Designing a nanobody against a helical surface of FliS

The site on the flagellar protein FliS poses a problem of mixed chemistry. Its helices present isoleucine, leucine, valine and proline alongside glutamates, glutamines and small hydroxyl side chains. Covering nonpolar surface is generally favorable, but a polar group buried along with it loses its water and needs a new partner.

The FliS target sequence: MKTSQAIMAFSQSEKVKTSLICASQSLELLAGMPFTEKEGAQKVIRMNIEMMRQEIQLARNLTGDELWDEIEKNISRAVVMIDSGVAPEAVVHLTQALSQVTSIGHRSMTVLKEEGLL

The starting nanobody (VHH): QVQLVESGGGVVQPGRSLRLSCAASGFTDNTHQLGWYRQAPGKQRELVASILIRLRYINYADSVKGRFTISRDNSKNTMYLQMNSLKPEDTAVYYCATLEFFRGTLSPIFHWGQGTQVTVSS

Predicted starting complex, target first:
Amino acid sequence: MKTSQAIMAFSQSEKVKTSLICASQSLELLAGMPFTEKEGAQKVIRMNIEMMRQEIQLARNLTGDELWDEIEKNISRAVVMIDSGVAPEAVVHLTQALSQVTSIGHRSMTVLKEEGLL
Amino acid sequence: QVQLVESGGGVVQPGRSLRLSCAASGFTDNTHQLGWYRQAPGKQRELVASILIRLRYINYADSVKGRFTISRDNSKNTMYLQMNSLKPEDTAVYYCATLEFFRGTLSPIFHWGQGTQVTVSS
């Protein structure tokens, strides 16, 4: 991994990690909401996930790491579950993505530490 | 500080059963998920089964539904994975894991055990 790719991977992994946590926590709230409030909350959550997908696409383009493609697949699976009203299954898929993003963050941090940049 | 120790792995023939145990310590109110993951050689780590504590939801990967059962014994701080009708495709290192979120933080903490090998071969 080149230093420039490690910087981008670290930055994007922190951004996507934060977005995944927010989406997962928001879905926990959604699951406990009255039916009349769920549609509005779901739209807000979906917008935040679409913003996260843009950060994933940028990370893929900047680093060339194919693991971002697998992360995107898990996001797509989560969206399907959200649109179907099955928030717990969406959280499962977001957790898979979080594990993958955390792995990228750890590898990139290791490179930057070895080069004295962290 | 969460510490996780897996046991119960081994070599078995297809169609047999194994029960994995995960002894855990240091769980807090910030523990959101408990789970079993596996990693086969040359593959990425995958979720096998999880308990979403606050959602009171149990999830299984499609490949293990109807064959595997996750459970826990809160009095012993132990999580189990009952694996029935084992197939060669189930061969992997199995990890128990927790996911914690601290209140007011956006930094997740994954805790992983050391893993236990499960090998299914004739």

All structures and outcomes here are computed rather than measured, so real binding may differ. Residues are numbered sequentially along each chain, not by an antibody scheme. Each step makes one or more mutations in the incumbent, meaning the best binder so far, and is compared with it.

1. If the binder is given Q33→E in CDR1 and F110→W in CDR3, it will likely bind FliS worse. In the starting design, Q33 lies against target T95 and hydrogen-bonds to it, while F110 rests on target T95, L98 and S99. The variant cannot be placed reliably. Either the new charge or the larger ring could be responsible, and neither is kept.

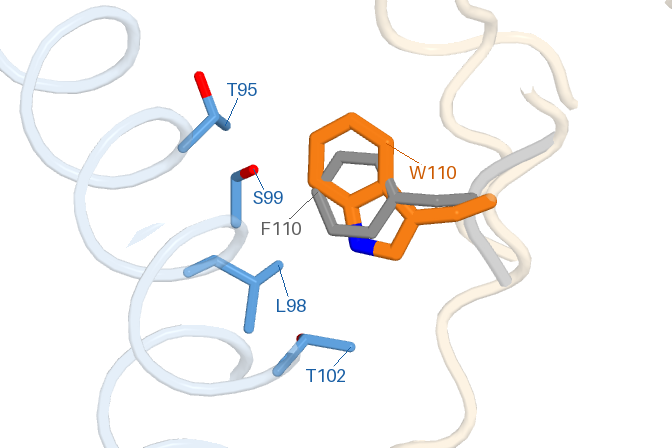
F110→W near target T95, L98, S99 and T102, with the old side chain in gray, the new one in orange and target residues in blue. Each close-up shows one of several predicted models, with close polar atoms joined by dashes; only those that persist from model to model count as bonds in the text.

2. On this prediction, H32→K in CDR1 with L99→Q in CDR3 would make binding weaker. H32 only grazes target Q25 and E28, whereas L99 makes a nonpolar contact with target L98. No dependable arrangement emerges for the variant. Putting an amide against a leucine is a plausible cost, though the lysine may contribute too.

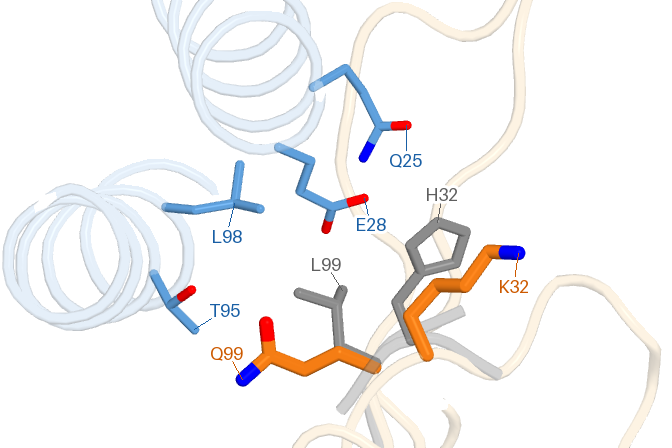
L99→Q and H32→K laid onto the earlier design's pose, with target Q25, E28, T95 and L98.

3. Set against the incumbent, the Q33→F variant comes out superior in predicted binding. The hydrogen bond to target T95 goes, but the ring still lies against that residue. Threonine has a methyl group as well as a hydroxyl, and covering it with a broad nonpolar face may be worth more than the polar link. F33 is carried forward.

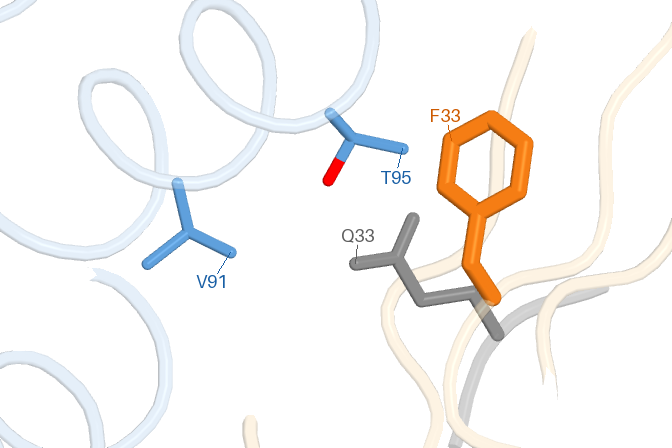
Q33→F beside target V91 and T95.

4. The mutation F110→Y is classed as reducing predicted affinity. The tyrosine keeps target L98 and S99, reaches T102 and hydrogen-bonds to the S99 backbone, but gives up phenylalanine's contact with T95. The new bond apparently does not repay that loss or the cost of taking a hydroxyl out of water.

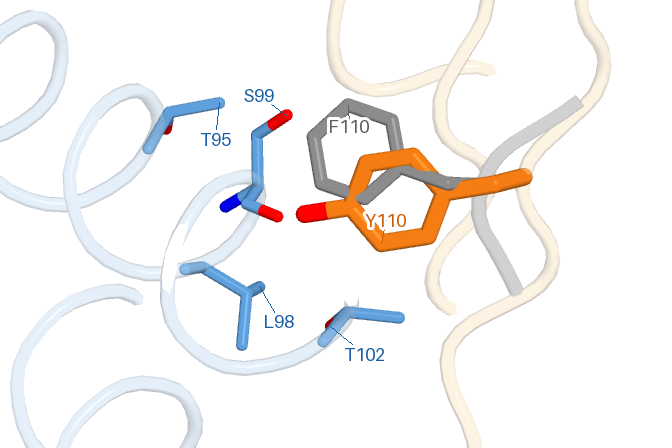
F110→Y with target T95, L98, S99 and T102.

5. Carrying H32→D in CDR1 and L55→Q in CDR2, the nanobody is predicted to be a far weaker binder than the incumbent. L55 normally sits against target E28, P88 and V91, and the variant has no trustworthy placement. Glutamine may suit that largely nonpolar patch poorly, and aspartate may repel target E28, but this step cannot separate the two.

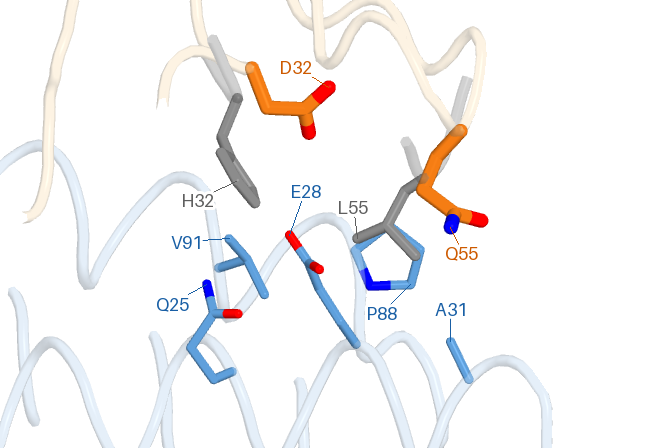
L55→Q and H32→D laid onto the earlier design's pose, with target Q25, E28, A31, P88 and V91.

6. If the binder is given F33→S, it is expected to bind worse. Serine scarcely reaches target T95, which the ring covers. A hydrogen bond appears between binder N59 and target E89 without making up the difference, which suggests that position 33 needs a substantial side chain.

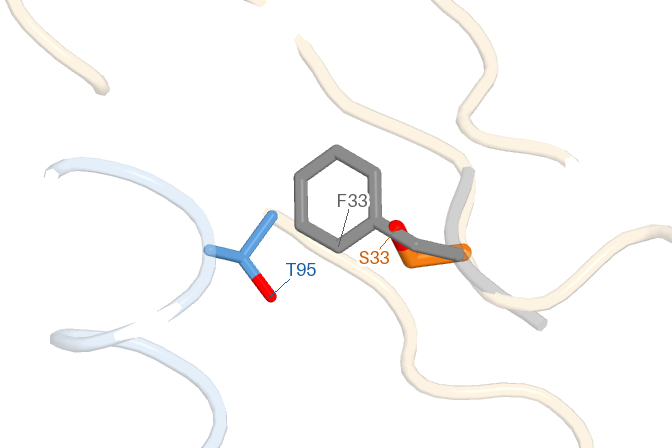
F33→S next to target T95.

7. On this prediction, Y57→F in CDR2 would leave binding about the same. Both rings lie across target P88, E89 and V92, and only the hydrogen bond to E89 disappears. The ring therefore seems to matter more than its hydroxyl. The incumbent keeps Y57.

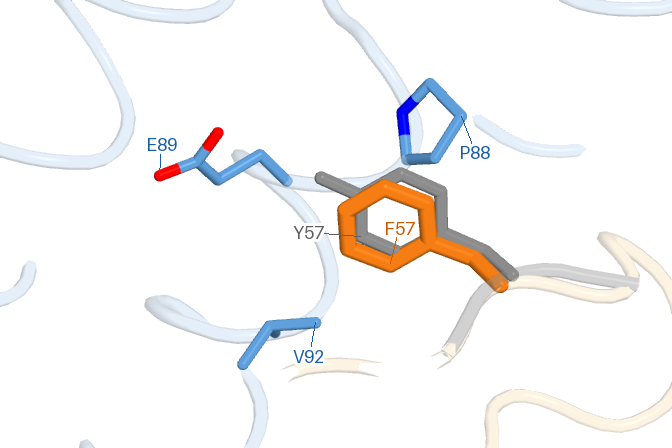
Y57→F with target P88, E89 and V92.

8. The F110→H variant is compared with the incumbent, and its computed binding is far inferior. Phenylalanine's seat on target T95, L98 and S99 gives way to an uncertain complex. Histidine is smaller and more polar, so this result and the tyrosine one both point to a preference for a nonpolar ring here.

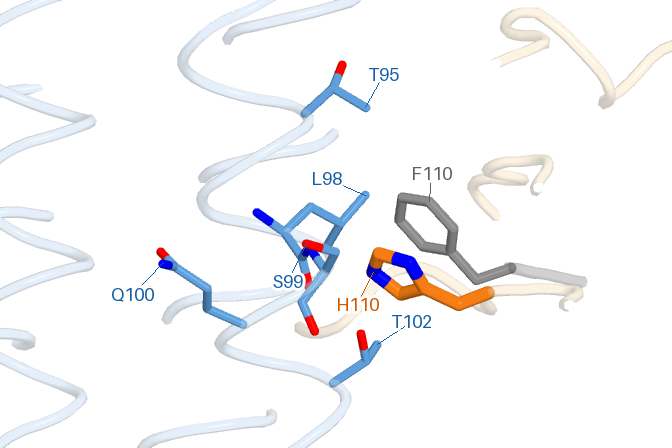
F110→H laid onto the earlier design's pose, with target T95, L98, S99, Q100 and T102.

9. The prediction classes F33→I as strongly affinity-reducing. The ring on target T95 is removed, and the variant has no reliable binding geometry to inspect. Hydrophobicity alone is evidently not enough. Isoleucine branches close to the backbone and may lack the reach and flat face of phenylalanine.

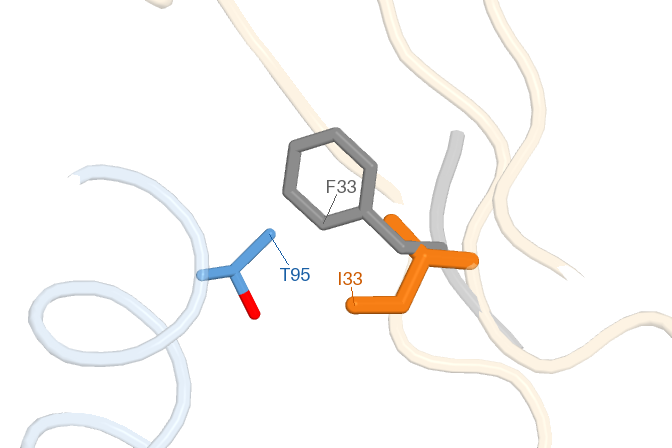
F33→I beside target T95.

10. Carrying L99→H, the nanobody is expected to bind far more weakly than the incumbent. Binder L99 meets target L98, while the histidine variant cannot be positioned with confidence. This time position 99 changes alone, which strengthens the inference that a polar side chain is a poor replacement for leucine, although the ring's shape may also hurt.

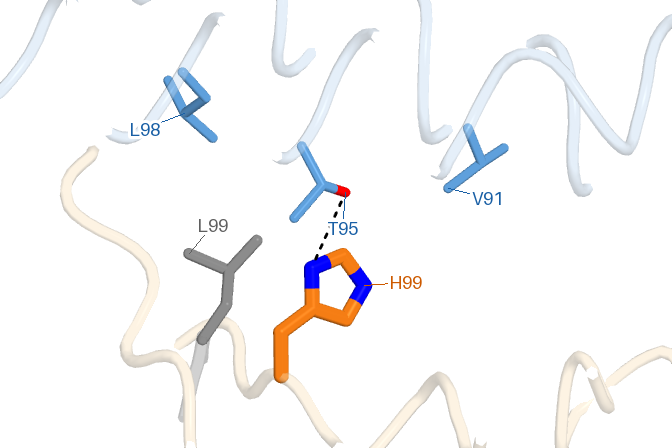
L99→H with target V91, T95 and L98.

11. If the binder is given S50→R and Y57→R, both in CDR2, it will likely bind far worse. S50 just brushes target V92, and Y57 covers target P88, E89 and V92. Arginines might look attractive near a glutamate, yet no convincing complex forms in the model. Crowding or burial of charge beside the proline and valine could explain it.

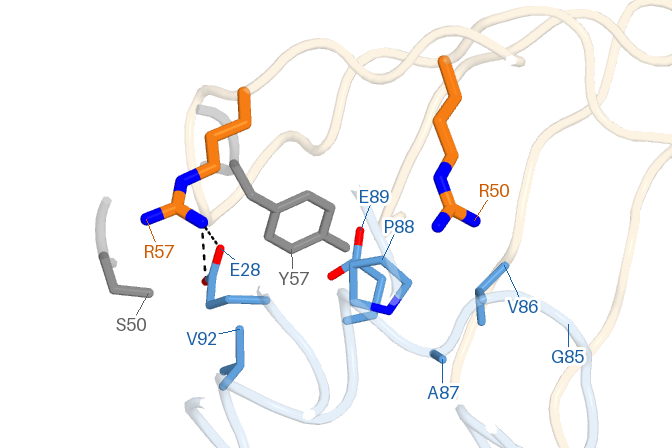
Y57→R and S50→R with target residues including E28, P88, E89 and V92.

12. On this prediction, P108→A in CDR3 would make binding much stronger. Proline touches target K17, I21 and L98, whereas alanine keeps only I21. Elsewhere in the loop, binder F101 gains contact with target S24, and the backbone of binder T105 hydrogen-bonds to target Q25. Proline restricts the backbone, so removing it may let the whole loop settle better. A108 joins F33 in the incumbent.

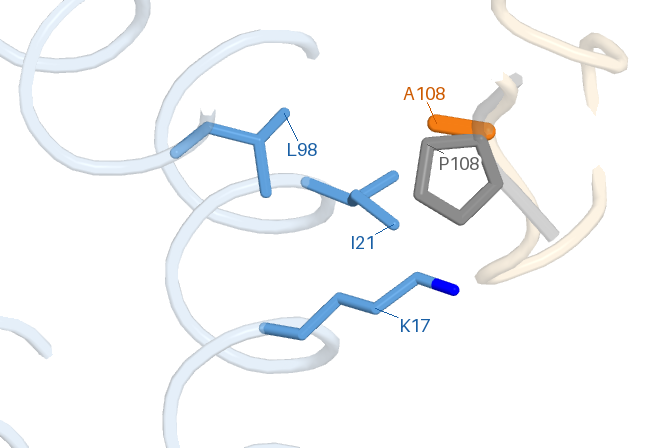
P108→A with target K17, I21 and L98.

13. Set against the new incumbent, the Y57→E variant is inferior in modelled binding. Glutamate still touches target P88, but loses the ring's wider coverage and brings a negative charge close to target E89. Binder framework residue Y37 also loses its hydrogen bond to target Q96. Repulsion and reduced packing are both likely costs.

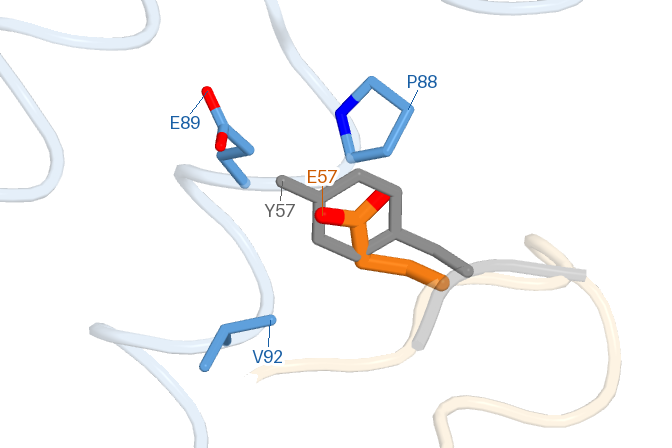
Y57→E beside target P88, E89 and V92.

14. The pair S50→F in CDR2 and R103→H in CDR3 is classed as lowering predicted affinity. F50 makes fuller contact with target V92 than serine does, but the R103 salt bridge to target E28 goes, and H103 only skims target Q25. Binder H32 gains packing on target E28, as do binder Y37 and L47 on target Q96. Meanwhile binder Y57 and N59 come off V92, and binder T105 loses its bond to Q25. The new ring may be displacing its neighbors, though the lost salt bridge could matter as much.

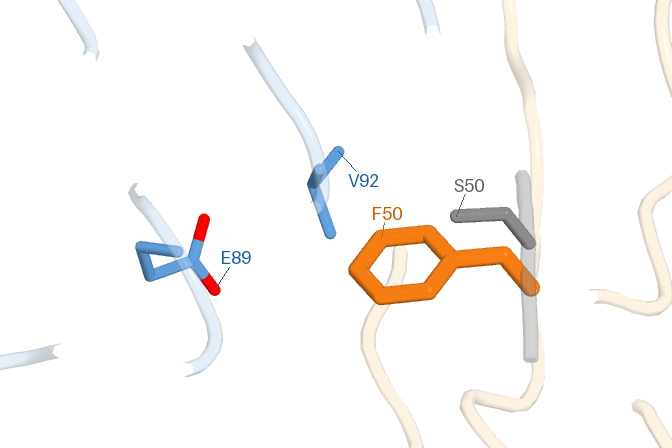
S50→F with target E89 and V92.

15. Carrying A108→D, the nanobody is predicted to be a weaker binder than the incumbent. Position 108 leaves target I21 and ends up faintly touching target H106 and M109. Binder L106 moves from target T18 to F10 and M109, and the loop contacts gained in step 12 vanish, although binder L47 picks up target Q96. The loop seems to relocate rather than hold a charge against isoleucine.

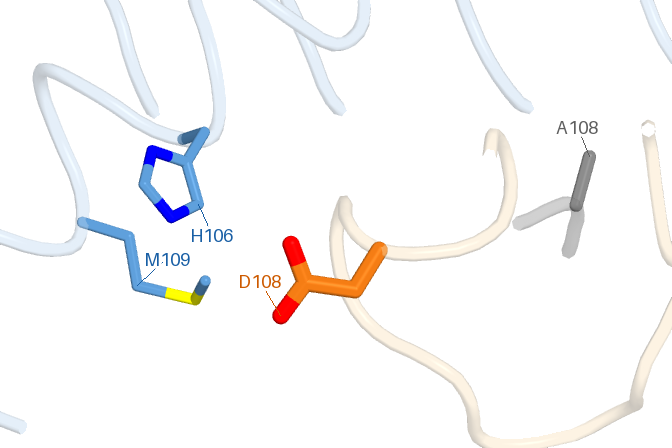
A108→D with the old binder laid onto the new pose, near target H106 and M109.

16. If the binder is given Y57→W, it is expected to bind about as well as before. Tryptophan keeps target P88 and E89 and reaches V86, while losing V92 and the hydrogen bond to E89. Binder F101 also slips off target Q25. Position 57 appears to accept different aromatic rings with no clear gain from extra size, and Y57 stays.

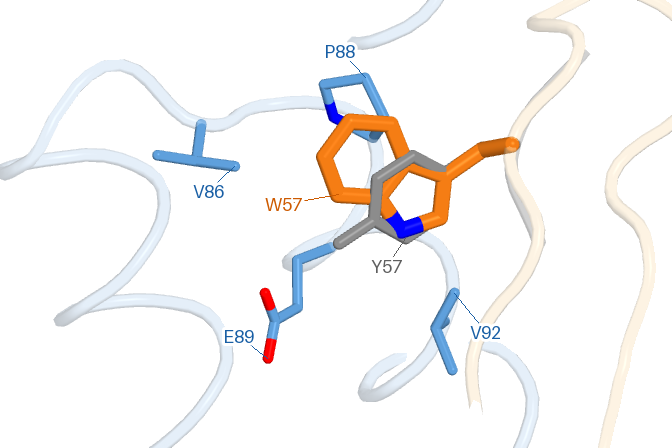
Y57→W with target V86, P88, E89 and V92.

17. On this prediction, F101→I and T105→I, both in CDR3, would make binding stronger. F101 lies against target I21, S24, Q25 and L98, whereas I101 only brushes I21 and Q25. Position 105 loses its backbone bond to target Q25 and makes no lasting contact. In exchange, binder A108 reaches target L98, and binder Y37 and L47 settle against target Q96. The nanobody may sit better overall, but the contacts do not clearly explain the gain, and neither mutation can be credited alone. Both are carried forward.

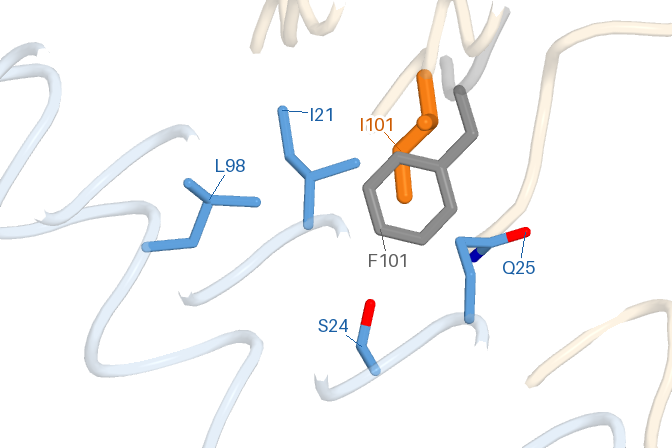
F101→I with target I21, S24, Q25 and L98.

18. The L55→N variant is set against the incumbent, and its predicted binding is far inferior. Leucine spans target E28, P88 and V91, while asparagine hardly reaches P88. The two side chains are similar in shape, so lost nonpolar packing is the likely cause, consistent with the glutamine variant in step 5.

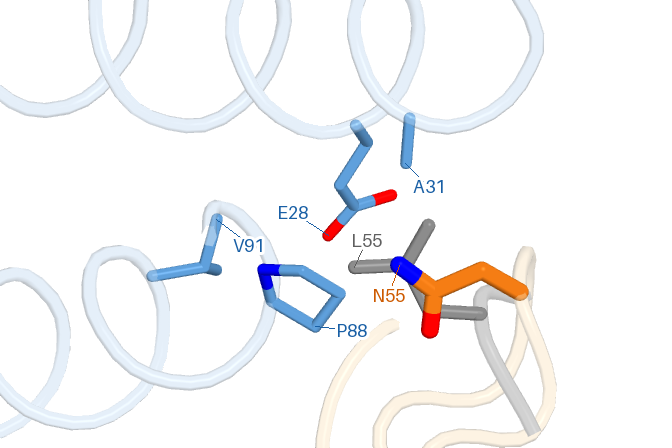
L55→N with target E28, A31, P88 and V91.

The best design overall comes from step 17 and carries Q33→F, F101→I, T105→I and P108→A. It is predicted to bind far better than the starting nanobody, and its interface is modelled with confidence.

Its sequence: QVQLVESGGGVVQPGRSLRLSCAASGFTDNTHFLGWYRQAPGKQRELVASILIRLRYINYADSVKGRFTISRDNSKNTMYLQMNSLKPEDTAVYYCATLEIFRGILSAIFHWGQGTQVTVSS

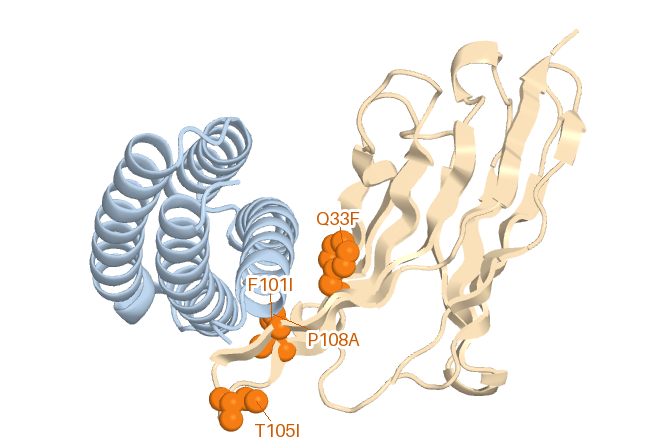
The final complex, with FliS in pale blue, the nanobody in pale orange and the side chains that differ from the start as orange spheres.

The predictions favor nonpolar coverage of the target stretch from P88 to S99. At one end, binder L52 and L55 cover target P88 and V91, with an aromatic ring at binder position 57, where tyrosine, phenylalanine and tryptophan fare alike. Further along, they favor binder F33 on target T95, binder L99 on target L98, and binder F110 across target T95, L98 and S99. Around this core, binder N59 meets target V92, binder Y37 and L47 meet target Q96, and binder R103 hydrogen-bonds to target Q25, though none of these is tested alone.

In CDR3, the predictions favor alanine at 108 beside target I21, over either proline or aspartate, and isoleucines at 101 and 105 as a pair. They disfavor polar replacements at binder positions 55, 99 and 110, a small or β-branched residue at 33, and a negative charge at 57 next to target E89. On this surface, a nonpolar side chain of suitable shape generally does more for predicted binding than an extra hydrogen bond.